A lone tryptophan lies on a strand of the target, a DUF669 domain-containing protein, in a site that spans strands, polar loops and a helical patch rich in phenylalanine. The binder is an 80-residue minibinder with two helices.

Target sequence: MATKNLFAKFDKEFDIKGLKEDLKNVGTGEGQYKDVPLGTYEVKIEKMELVESKTGKPMLSCWMKILSGEYQNSILFMNQVINTAFGLHNANEFLRSLEAGIEVEFESFSQYYDLILDIHEAIDGNLEYAVEYGETNKGFKTFKITEVFEVE

Starting binder: SYEENKLRNFAYFMQKALEEQQQVRARAEARARRSGPSEAAREELSAELRAIVLEKIQMFLQAMRQPDEQEDEQEQEQEQ

Predicted starting complex, target first:
């Protein structure tokens, strides 16, 4: 693996001394991020993009941060491989539920990559959601957007 | 590659932290112009800027604890 020091620029941009001091107060943060039970949560989408899965498949990756309540700041992680019609259908329905005002159609993987980024850019800072965090009969997590909220 | 995703995720959230800090600094500067500088305000700003970074690091640490993609492969082959 070629090692680029992707992080060297951050040494100048952040208060490293202050951060190290703050980390002392977090260092025994056992249980800081609890396992999130199934249920409905208010969330913000922190990251959403098409990535390569561990087995080399195109996969929609979406990180949802819980905004309030006992599980505030915990992240729900959605991963949806889209190399099958079933997976792509699920991804399209999820993206449409975000109500970004952008038409969701699959034309190609490169186009879909740009589409996902465009959708995230449109909603980031503007929309938040109620998500129903559920589970299939086989134990896989499900994510259904049930409400859309405008921010500010 | 898959392993590069983790590095890109970290870099992504650090860049988001910088953007949020710029917004916080801009608000603090506007307030200082109206109310004048104060040491208490500067210390509060410093703490807020650090909290932004710490929050992004903590999100990344949660992602590092995620099971790999084992679950998504199985779910995506299920029947309707």
């Amino acid at each position: 693996m070629a090692t680029k020091n992707l992080f060297a620029k951050f040494d100048k941009e952040f208060d490293i001394k202050g951060l190290k001091e703050d980390l002392k107060n977090v260092g025994t943060g056992e249980g800081q991020y609890k396992d999130v039970p199934l249920g409905t949560y208010e969330v913000k989408i922190e990251k959403m993009e098409l990535v390569e899965s561990k087995t080399g498949k195109p996969m929609l990756s979406c990180w949802m941060k819980i905004l309030s309540g006992e599980y505030q700041n915990s992240i729900l992680f959605m991963n949806q491989v889209i190399n099958t019609a079933f997976g792509l259908h699920n991804a399209n329905e999820f993206l449409r539920s975000l109500e970004a005002g952008i038409e969701v159609e699959f034309e190609s993987f490169s186009q879909y990559y740009d589409l996902i980024l465009d959708i995230h850019e449109a909603i980031d800072g503007n929309l938040e959601y109620a998500v129903e965090y559920g589970e299939t009969n086989k134990g896989f997590k499900t994510f259904k957007i049930t409400e859309v909220f405008e921010v500010e | 590659s898959y392993e590069e995703n983790k590095l890109r995720n970290f870099a992504y959230f650090m860049q988001k932290a910088l953007e949020e800090q710029q917004q916080v600094r801009a608000r603090a500067e506007a307030r200082a112009r109206r109310s004048g500088p104060s040491e208490a305000a500067r210390e509060e700003l410093s703490a807020e800027l650090r909290a932004i970074v710490l929050e992004k690091i903590q999100m990344f640490l949660q992602a590092m604890r995620q099971p790999d993609e084992q679950e998504d492969e199985q779910e995506q082959e299920q029947e309707q």

All structures and effects on binding described here are computed predictions, not measurements. Each step changes the binder and is compared with the parent, the best design up to that point.

## Step 1

Problem: What comes of changing tyrosine 12 to threonine and glutamate 55 to glutamine?

Solution: Predicted affinity is lower. In the parent, Tyr12 on the first helix rests against target Lys47, and Glu55 on the second forms a salt bridge with target Lys65. The variant cannot be placed reliably on the target, so its contacts offer no explanation.

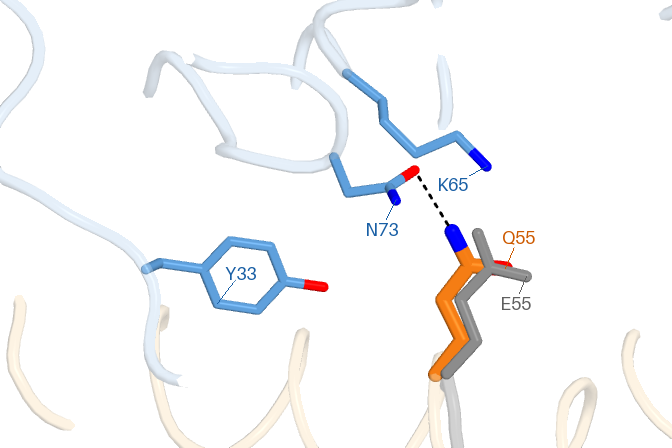
Glutamate 55 to glutamine, with the old side chain gray, the new one orange, and target Tyr33, Lys65 and Asn73 blue. In every panel, a dashed line is a polar contact in that particular model; the text follows the consensus of the predictions, so the two can differ.

## Step 2

Problem: What about glutamate 4 to aspartate with glutamate 73 to alanine?

Solution: The modelled interface improves, and both changes are carried forward. Position 4 gives up its contact with target Met1. Ala73 packs against target Phe140, whereas the glutamate had no lasting partner. A methyl group plausibly suits that ring better than a charge, though neither change is tested alone.

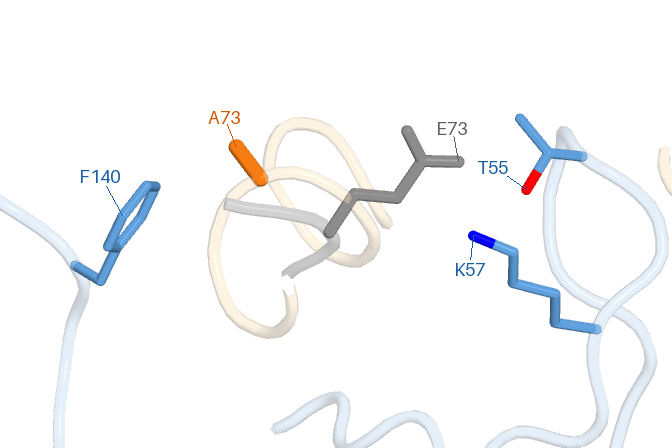
Glutamate 73 to alanine, near target Thr55, Lys57 and Phe140.

## Step 3

Problem: How do leucine 54 to arginine and lysine 56 to tyrosine fare?

Solution: Predicted binding is reduced. Leu54 lies against target Leu19, Asp22 and Leu23, while arginine offers only a salt bridge to Asp22. Position 56 grazes target Glu46 either way, so lost hydrophobic packing at 54 is the likelier cause.

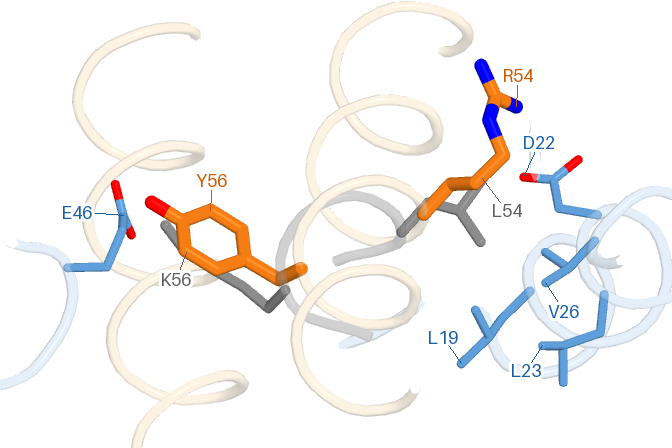
Leucine 54 to arginine and lysine 56 to tyrosine, with target Leu19, Asp22, Leu23 and Glu46.

## Step 4

Problem: What follows from glutamine 62 to glutamate and proline 67 to methionine?

Solution: Predicted affinity is much higher, and this design becomes the parent. Met67 reaches target Met59 and Asn79, where proline had no stable contact. Glu62 sits against target Tyr33 and Phe77, giving up glutamine's hydrogen bonds to the target backbone at Asn73 and Ile75. Replacing proline may both add packing and steady the second helix, but the binder also shifts on the target, and neither change can take sole credit.

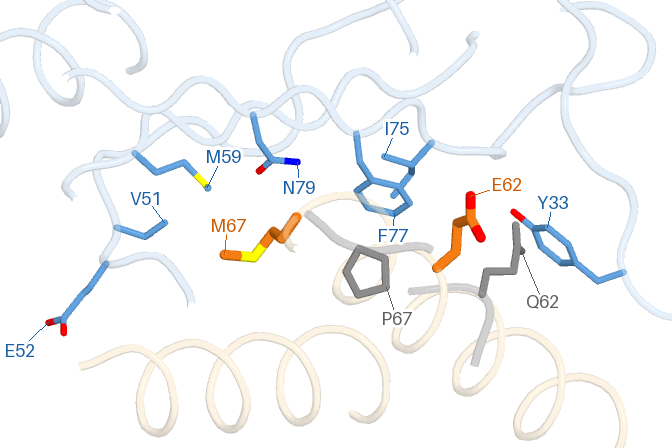
Glutamine 62 to glutamate and proline 67 to methionine, with target Tyr33, Met59, Phe77 and Asn79.

## Step 5

Problem: What happens with glutamine 70 to valine and glutamate 71 to tyrosine?

Solution: The modelled interface deteriorates sharply. Gln70 hydrogen-bonds to the backbone of target Phe77 and Asn79 and to the Asn79 side chain, whereas valine can only pack there. Tyr71 keeps a bond to target Thr55 and trades one with Ser53 for one with Lys57. Its broader packing apparently cannot make up for the lost bonds.

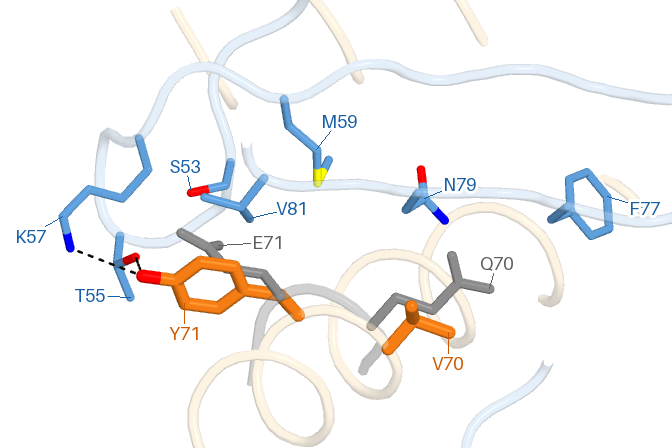
Glutamine 70 to valine and glutamate 71 to tyrosine, with target Ser53, Thr55, Lys57 and Asn79.

## Step 6

Problem: What is the effect of phenylalanine 10 to leucine and glutamate 62 to tyrosine?

Solution: Predicted affinity is lower. Binder Phe10 touches target Phe7 and Phe10, but leucine reaches only Phe7. Tyr62 stays against target Tyr33 and Phe77 and adds a hydrogen bond to Asp35. Elsewhere, binder Gln70 loses its bond to the target Asn79 side chain. These mixed effects leave the cause unclear.

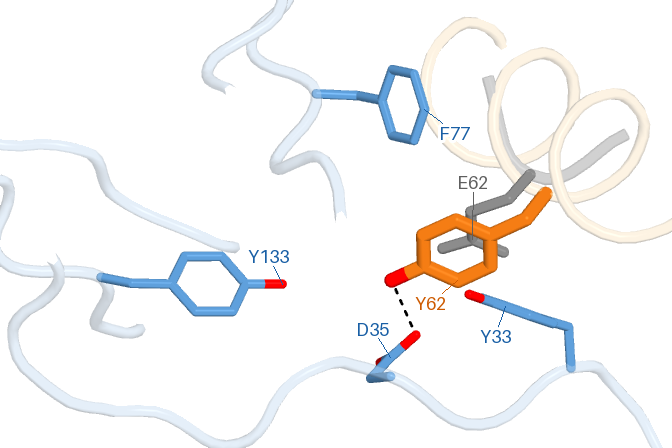
Glutamate 62 to tyrosine, among target Tyr33, Asp35 and Phe77.

## Step 7

Problem: How does the design respond to glutamine 70 to tyrosine and glutamate 71 to leucine?

Solution: Predicted binding is greatly reduced. Tyr70 leans on target Asn79, and Leu71 on target Ser53 and Lys54, but the hydrogen bonds of both positions vanish. Binder Gln74 also lets go of target Gln80. This region seems to need matched polar groups more than bulk.

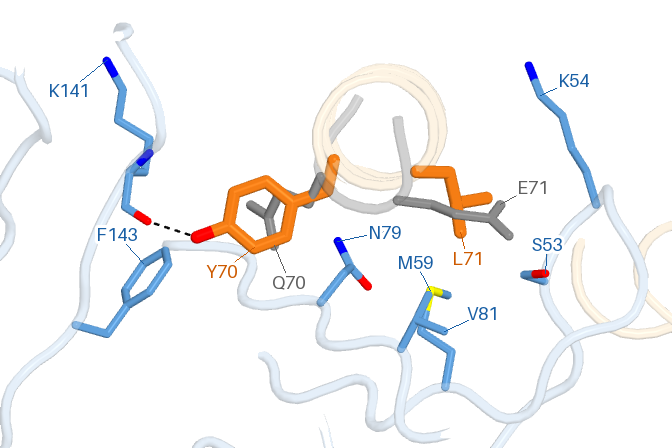
Glutamine 70 to tyrosine and glutamate 71 to leucine, with target Ser53, Lys54 and Asn79.

## Step 8

Problem: What do alanine 11 to leucine and alanine 40 to glutamate do?

Solution: Predicted binding is essentially unchanged, and the parent stays. Leu11 reaches target Phe7 and Phe10, where alanine made little contact, but binder Phe10 loses touch with target Phe10. One contact may simply replace another. Position 40 has no lasting target partner in either form.

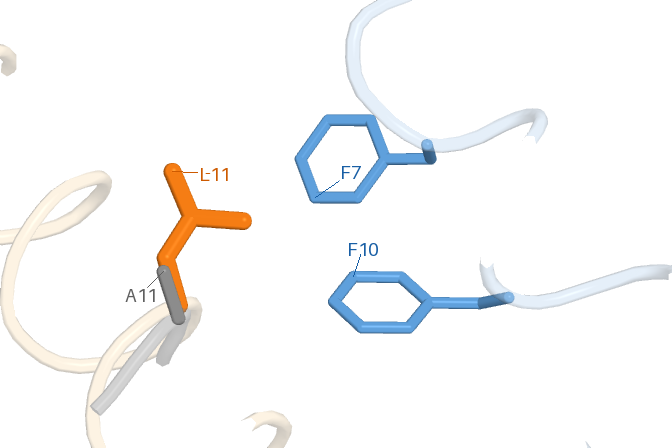
Alanine 11 to leucine, beside target Phe7 and Phe10.

## Step 9

Problem: And arginine 8 to alanine with phenylalanine 10 to tryptophan?

Solution: Predicted affinity is about the same, so neither is kept. Removing Arg8 costs a salt bridge with target Glu49 but also takes a positive charge away from target Lys47, and these effects may cancel. Trp10 holds on to target Phe7, though not target Phe10.

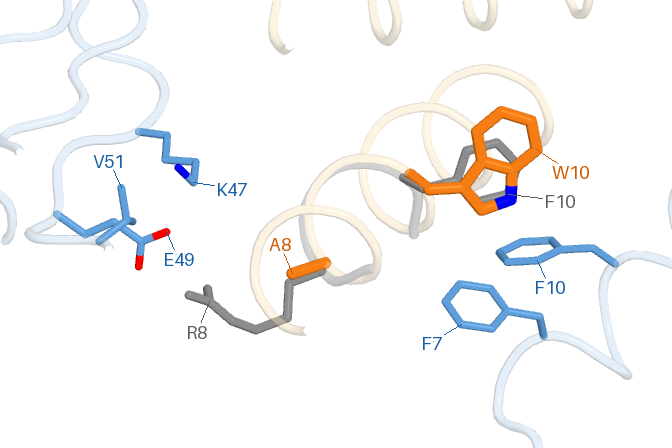
Arginine 8 to alanine and phenylalanine 10 to tryptophan, with target Phe7, Phe10, Lys47 and Glu49.

## Step 10

Problem: What results from tyrosine 2 to phenylalanine and arginine 8 to proline?

Solution: The modelled interface deteriorates. Phe2 meets target Ser53 and Lys54 just as tyrosine does. Pro8 loses the salt bridge to target Glu49, but so does alanine in step 9 without evident cost. Proline's tendency to disrupt a helix is therefore the likelier reason.

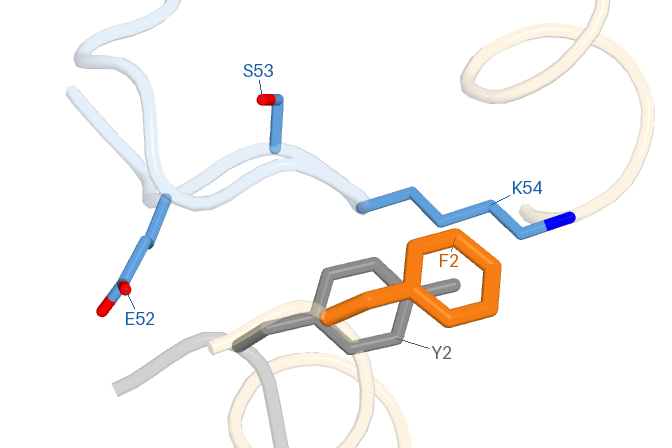
Tyrosine 2 to phenylalanine, by target Glu52, Ser53 and Lys54.

## Step 11

Problem: Where do alanine 63 to asparagine and glutamate 71 to methionine lead?

Solution: Predicted affinity is far lower. Binder Asn63 keeps contact with target Phe77 and adds target Trp63. Met71 lies against target Ser53, Lys54 and Met59 but lacks glutamate's hydrogen bonds to Ser53 and Thr55. Binder Gln70 and Gln74 also lose bonds, suggesting that these polar contacts support one another.

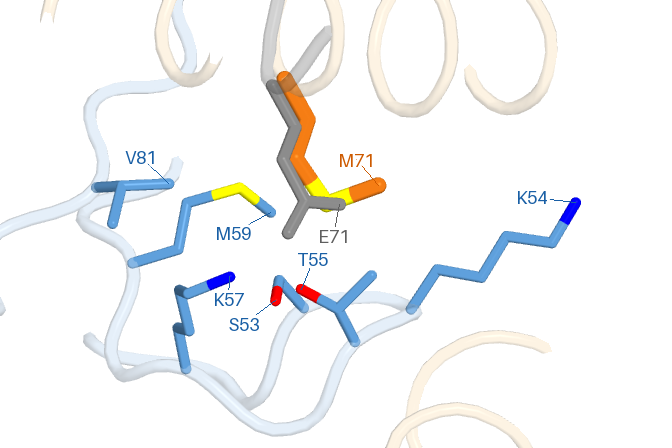
Glutamate 71 to methionine, with target Ser53, Lys54, Thr55 and Met59.

## Step 12

Problem: What about phenylalanine 13 to tyrosine and glutamine 74 to threonine?

Solution: Predicted binding is strongly reduced. Phe13 nestles among target Trp63, Ile75 and Phe77, while tyrosine retains only Trp63. The shorter Thr74 still bonds to target Gln80 but no longer reaches the backbone of Asn79 and Val81. Either loss could be responsible.

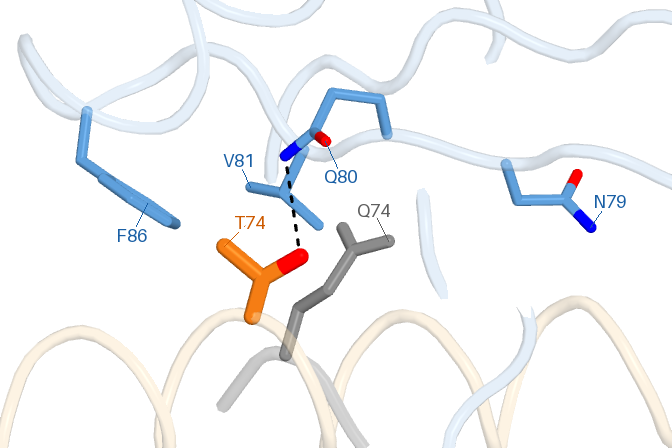
Glutamine 74 to threonine, near target Asn79, Gln80 and Val81.

## Step 13

Problem: How do aspartate 68 to serine and glutamine 70 to methionine compare with the parent?

Solution: They give lower predicted affinity. Ser68 only brushes target Lys54, against which aspartate packs. Met70 turns to target Phe140, abandoning the hydrogen bonds to Phe77 and Asn79. A nonpolar chain of similar length seems a poor substitute for the amide.

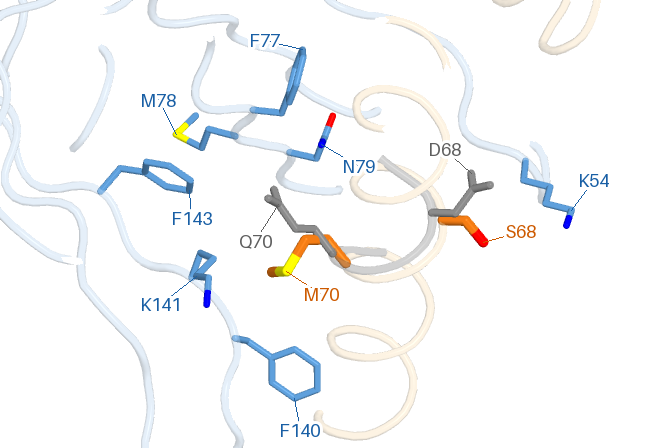
Aspartate 68 to serine and glutamine 70 to methionine, with target Lys54, Phe77, Asn79 and Phe140.

## Step 14

Problem: What happens when arginine 8 to tryptophan accompanies phenylalanine 13 to tyrosine?

Solution: The modelled interface deteriorates markedly. Trp8 loses the salt bridge to target Glu49 and scarcely meets Lys47. Tyr13 again loses target Ile75 and Phe77. Since step 12 shares both this change and a large drop, the added hydroxyl probably fits badly in that hydrophobic cluster.

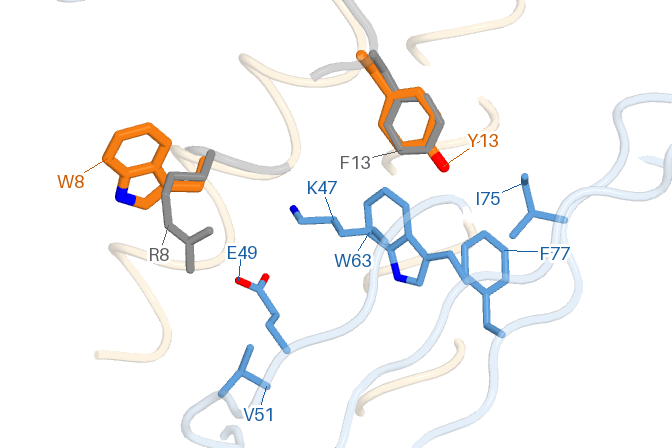
Arginine 8 to tryptophan and phenylalanine 13 to tyrosine, with target Glu49, Trp63, Ile75 and Phe77.

## Step 15

Problem: What comes of alanine 17 to threonine and glutamine 78 to asparagine?

Solution: Predicted binding is reduced. Position 17 touches target Phe14 either way, while the shorter Asn78 nearly loses target Thr84. Lost reach may matter, as may threonine's weaker preference for helices, but this pair cannot separate them.

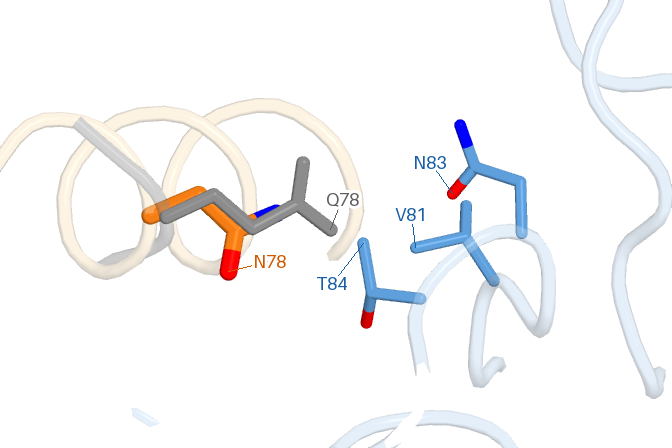
Glutamine 78 to asparagine, near target Val81, Asn83 and Thr84.

## Step 16

Problem: How does asparagine 5 to tyrosine fare alongside glutamine 70 to valine?

Solution: Predicted affinity is lower. Tyr5 keeps contact with target Val51, adds Glu49 and hydrogen-bonds to Ser61. Val70 again forfeits the bonds to target Phe77 and Asn79, the probable cost. The drop is smaller than in step 5, hinting that replacing binder Glu71 adds to the damage there.

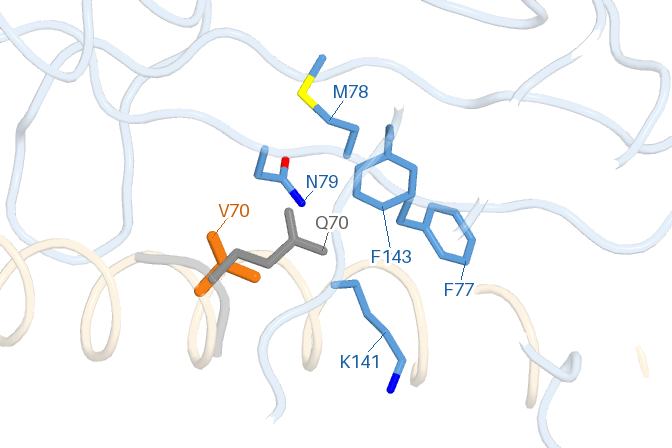
Glutamine 70 to valine, beside target Phe77, Met78 and Asn79.

## Step 17

Problem: What if asparagine 5 to tyrosine is paired with alanine 11 to leucine?

Solution: The modelled interface is no better or worse overall, and the parent stands. Tyr5 again bonds to target Ser61, and Leu11 meets target Phe7 and Phe10, without net benefit. Tyr5 thus appears tolerated, which points to Val70 as the liability in step 16.

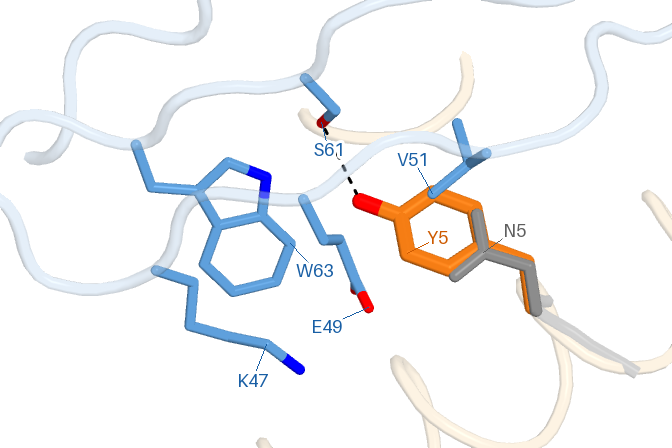
Asparagine 5 to tyrosine, with target Glu49, Val51 and Ser61.

## Step 18

Problem: What follows from asparagine 5 to isoleucine and alanine 17 to phenylalanine?

Solution: Predicted binding is about unchanged, and neither is adopted. Ile5 stays on target Val51 and Phe17 on target Phe14. Binder Met14 loses its own contact with that ring, so the added bulk may only redistribute packing.

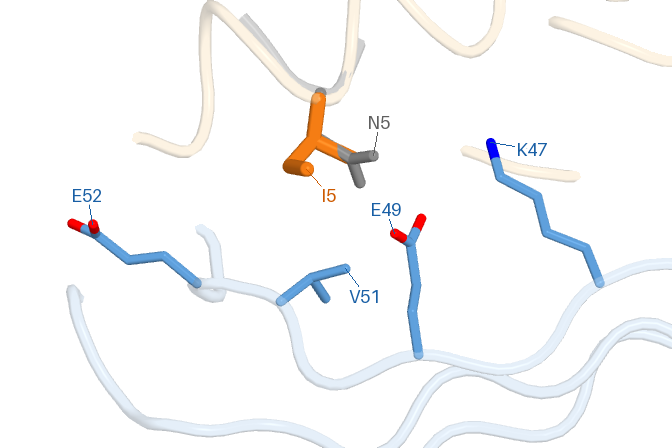
Asparagine 5 to isoleucine, by target Glu49, Val51 and Glu52.

## Step 19

Problem: What do valine 53 to phenylalanine and glutamine 66 to glutamate do?

Solution: Predicted affinity holds roughly level, and the parent is retained. Phe53 touches target Phe14 and Leu19 as valine does, and Glu66 keeps glutamine's contact with target Phe77. With the same partners, extra size and charge seem to add little.

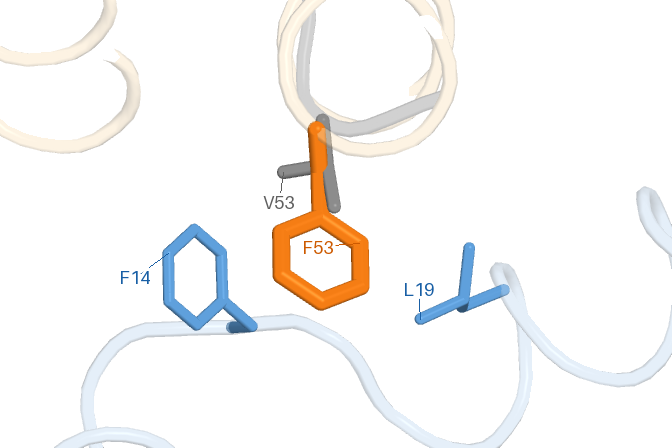
Valine 53 to phenylalanine, against target Phe14 and Leu19.

## What the target wants

The best design overall comes from step 4. It carries glutamate 4 to aspartate, glutamine 62 to glutamate, proline 67 to methionine and glutamate 73 to alanine. Its predicted affinity is much higher than that of the starting binder, and its interface is modelled with confidence.

Final binder: SYEDNKLRNFAYFMQKALEEQQQVRARAEARARRSGPSEAAREELSAELRAIVLEKIQMFLEAMRQMDEQEDAQEQEQEQ

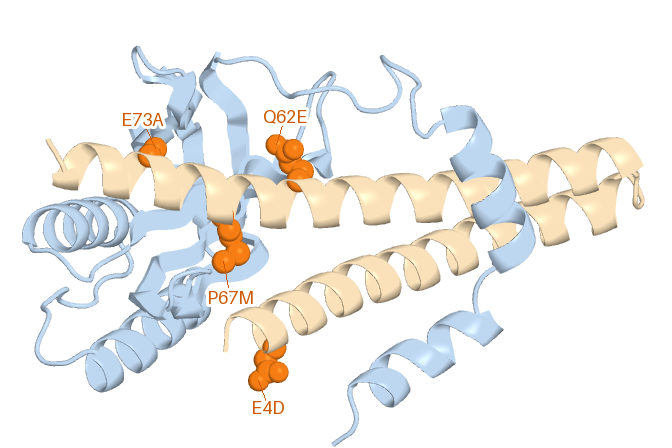
The final complex, with the target pale blue, the binder pale orange and side chains that differ from the start as orange spheres.

The predictions favor a binder that pairs hydrophobic packing with well-placed hydrogen bonds, although changes always come in pairs here, so individual roles are inferred. On the first helix, they favor phenylalanine at 13 against target Trp63, Ile75 and Phe77, with nonpolar residues at 10, 14, 17 and 18 covering the target's helical phenylalanines. On the second, they favor leucine at 54 against target Leu19 and Leu23. The improved designs also bring a small alanine at 73 to target Phe140 and a flexible methionine at 67 to target Met59.

Toward the binder's C terminus, the preference is for long polar side chains. Gln70 and Gln74 bond to the target's strand backbone from Phe77 to Val81, and Glu71 bonds to target Ser53 and Thr55.

The predictions argue against nonpolar or aromatic replacements at 70 and 71, tyrosine at 13, arginine at 54, proline within the helices and, less certainly, shorter side chains at 74 and 78. Extra bulk at binder positions 5, 11, 17 and 53 can be tolerated but brings no predicted gain.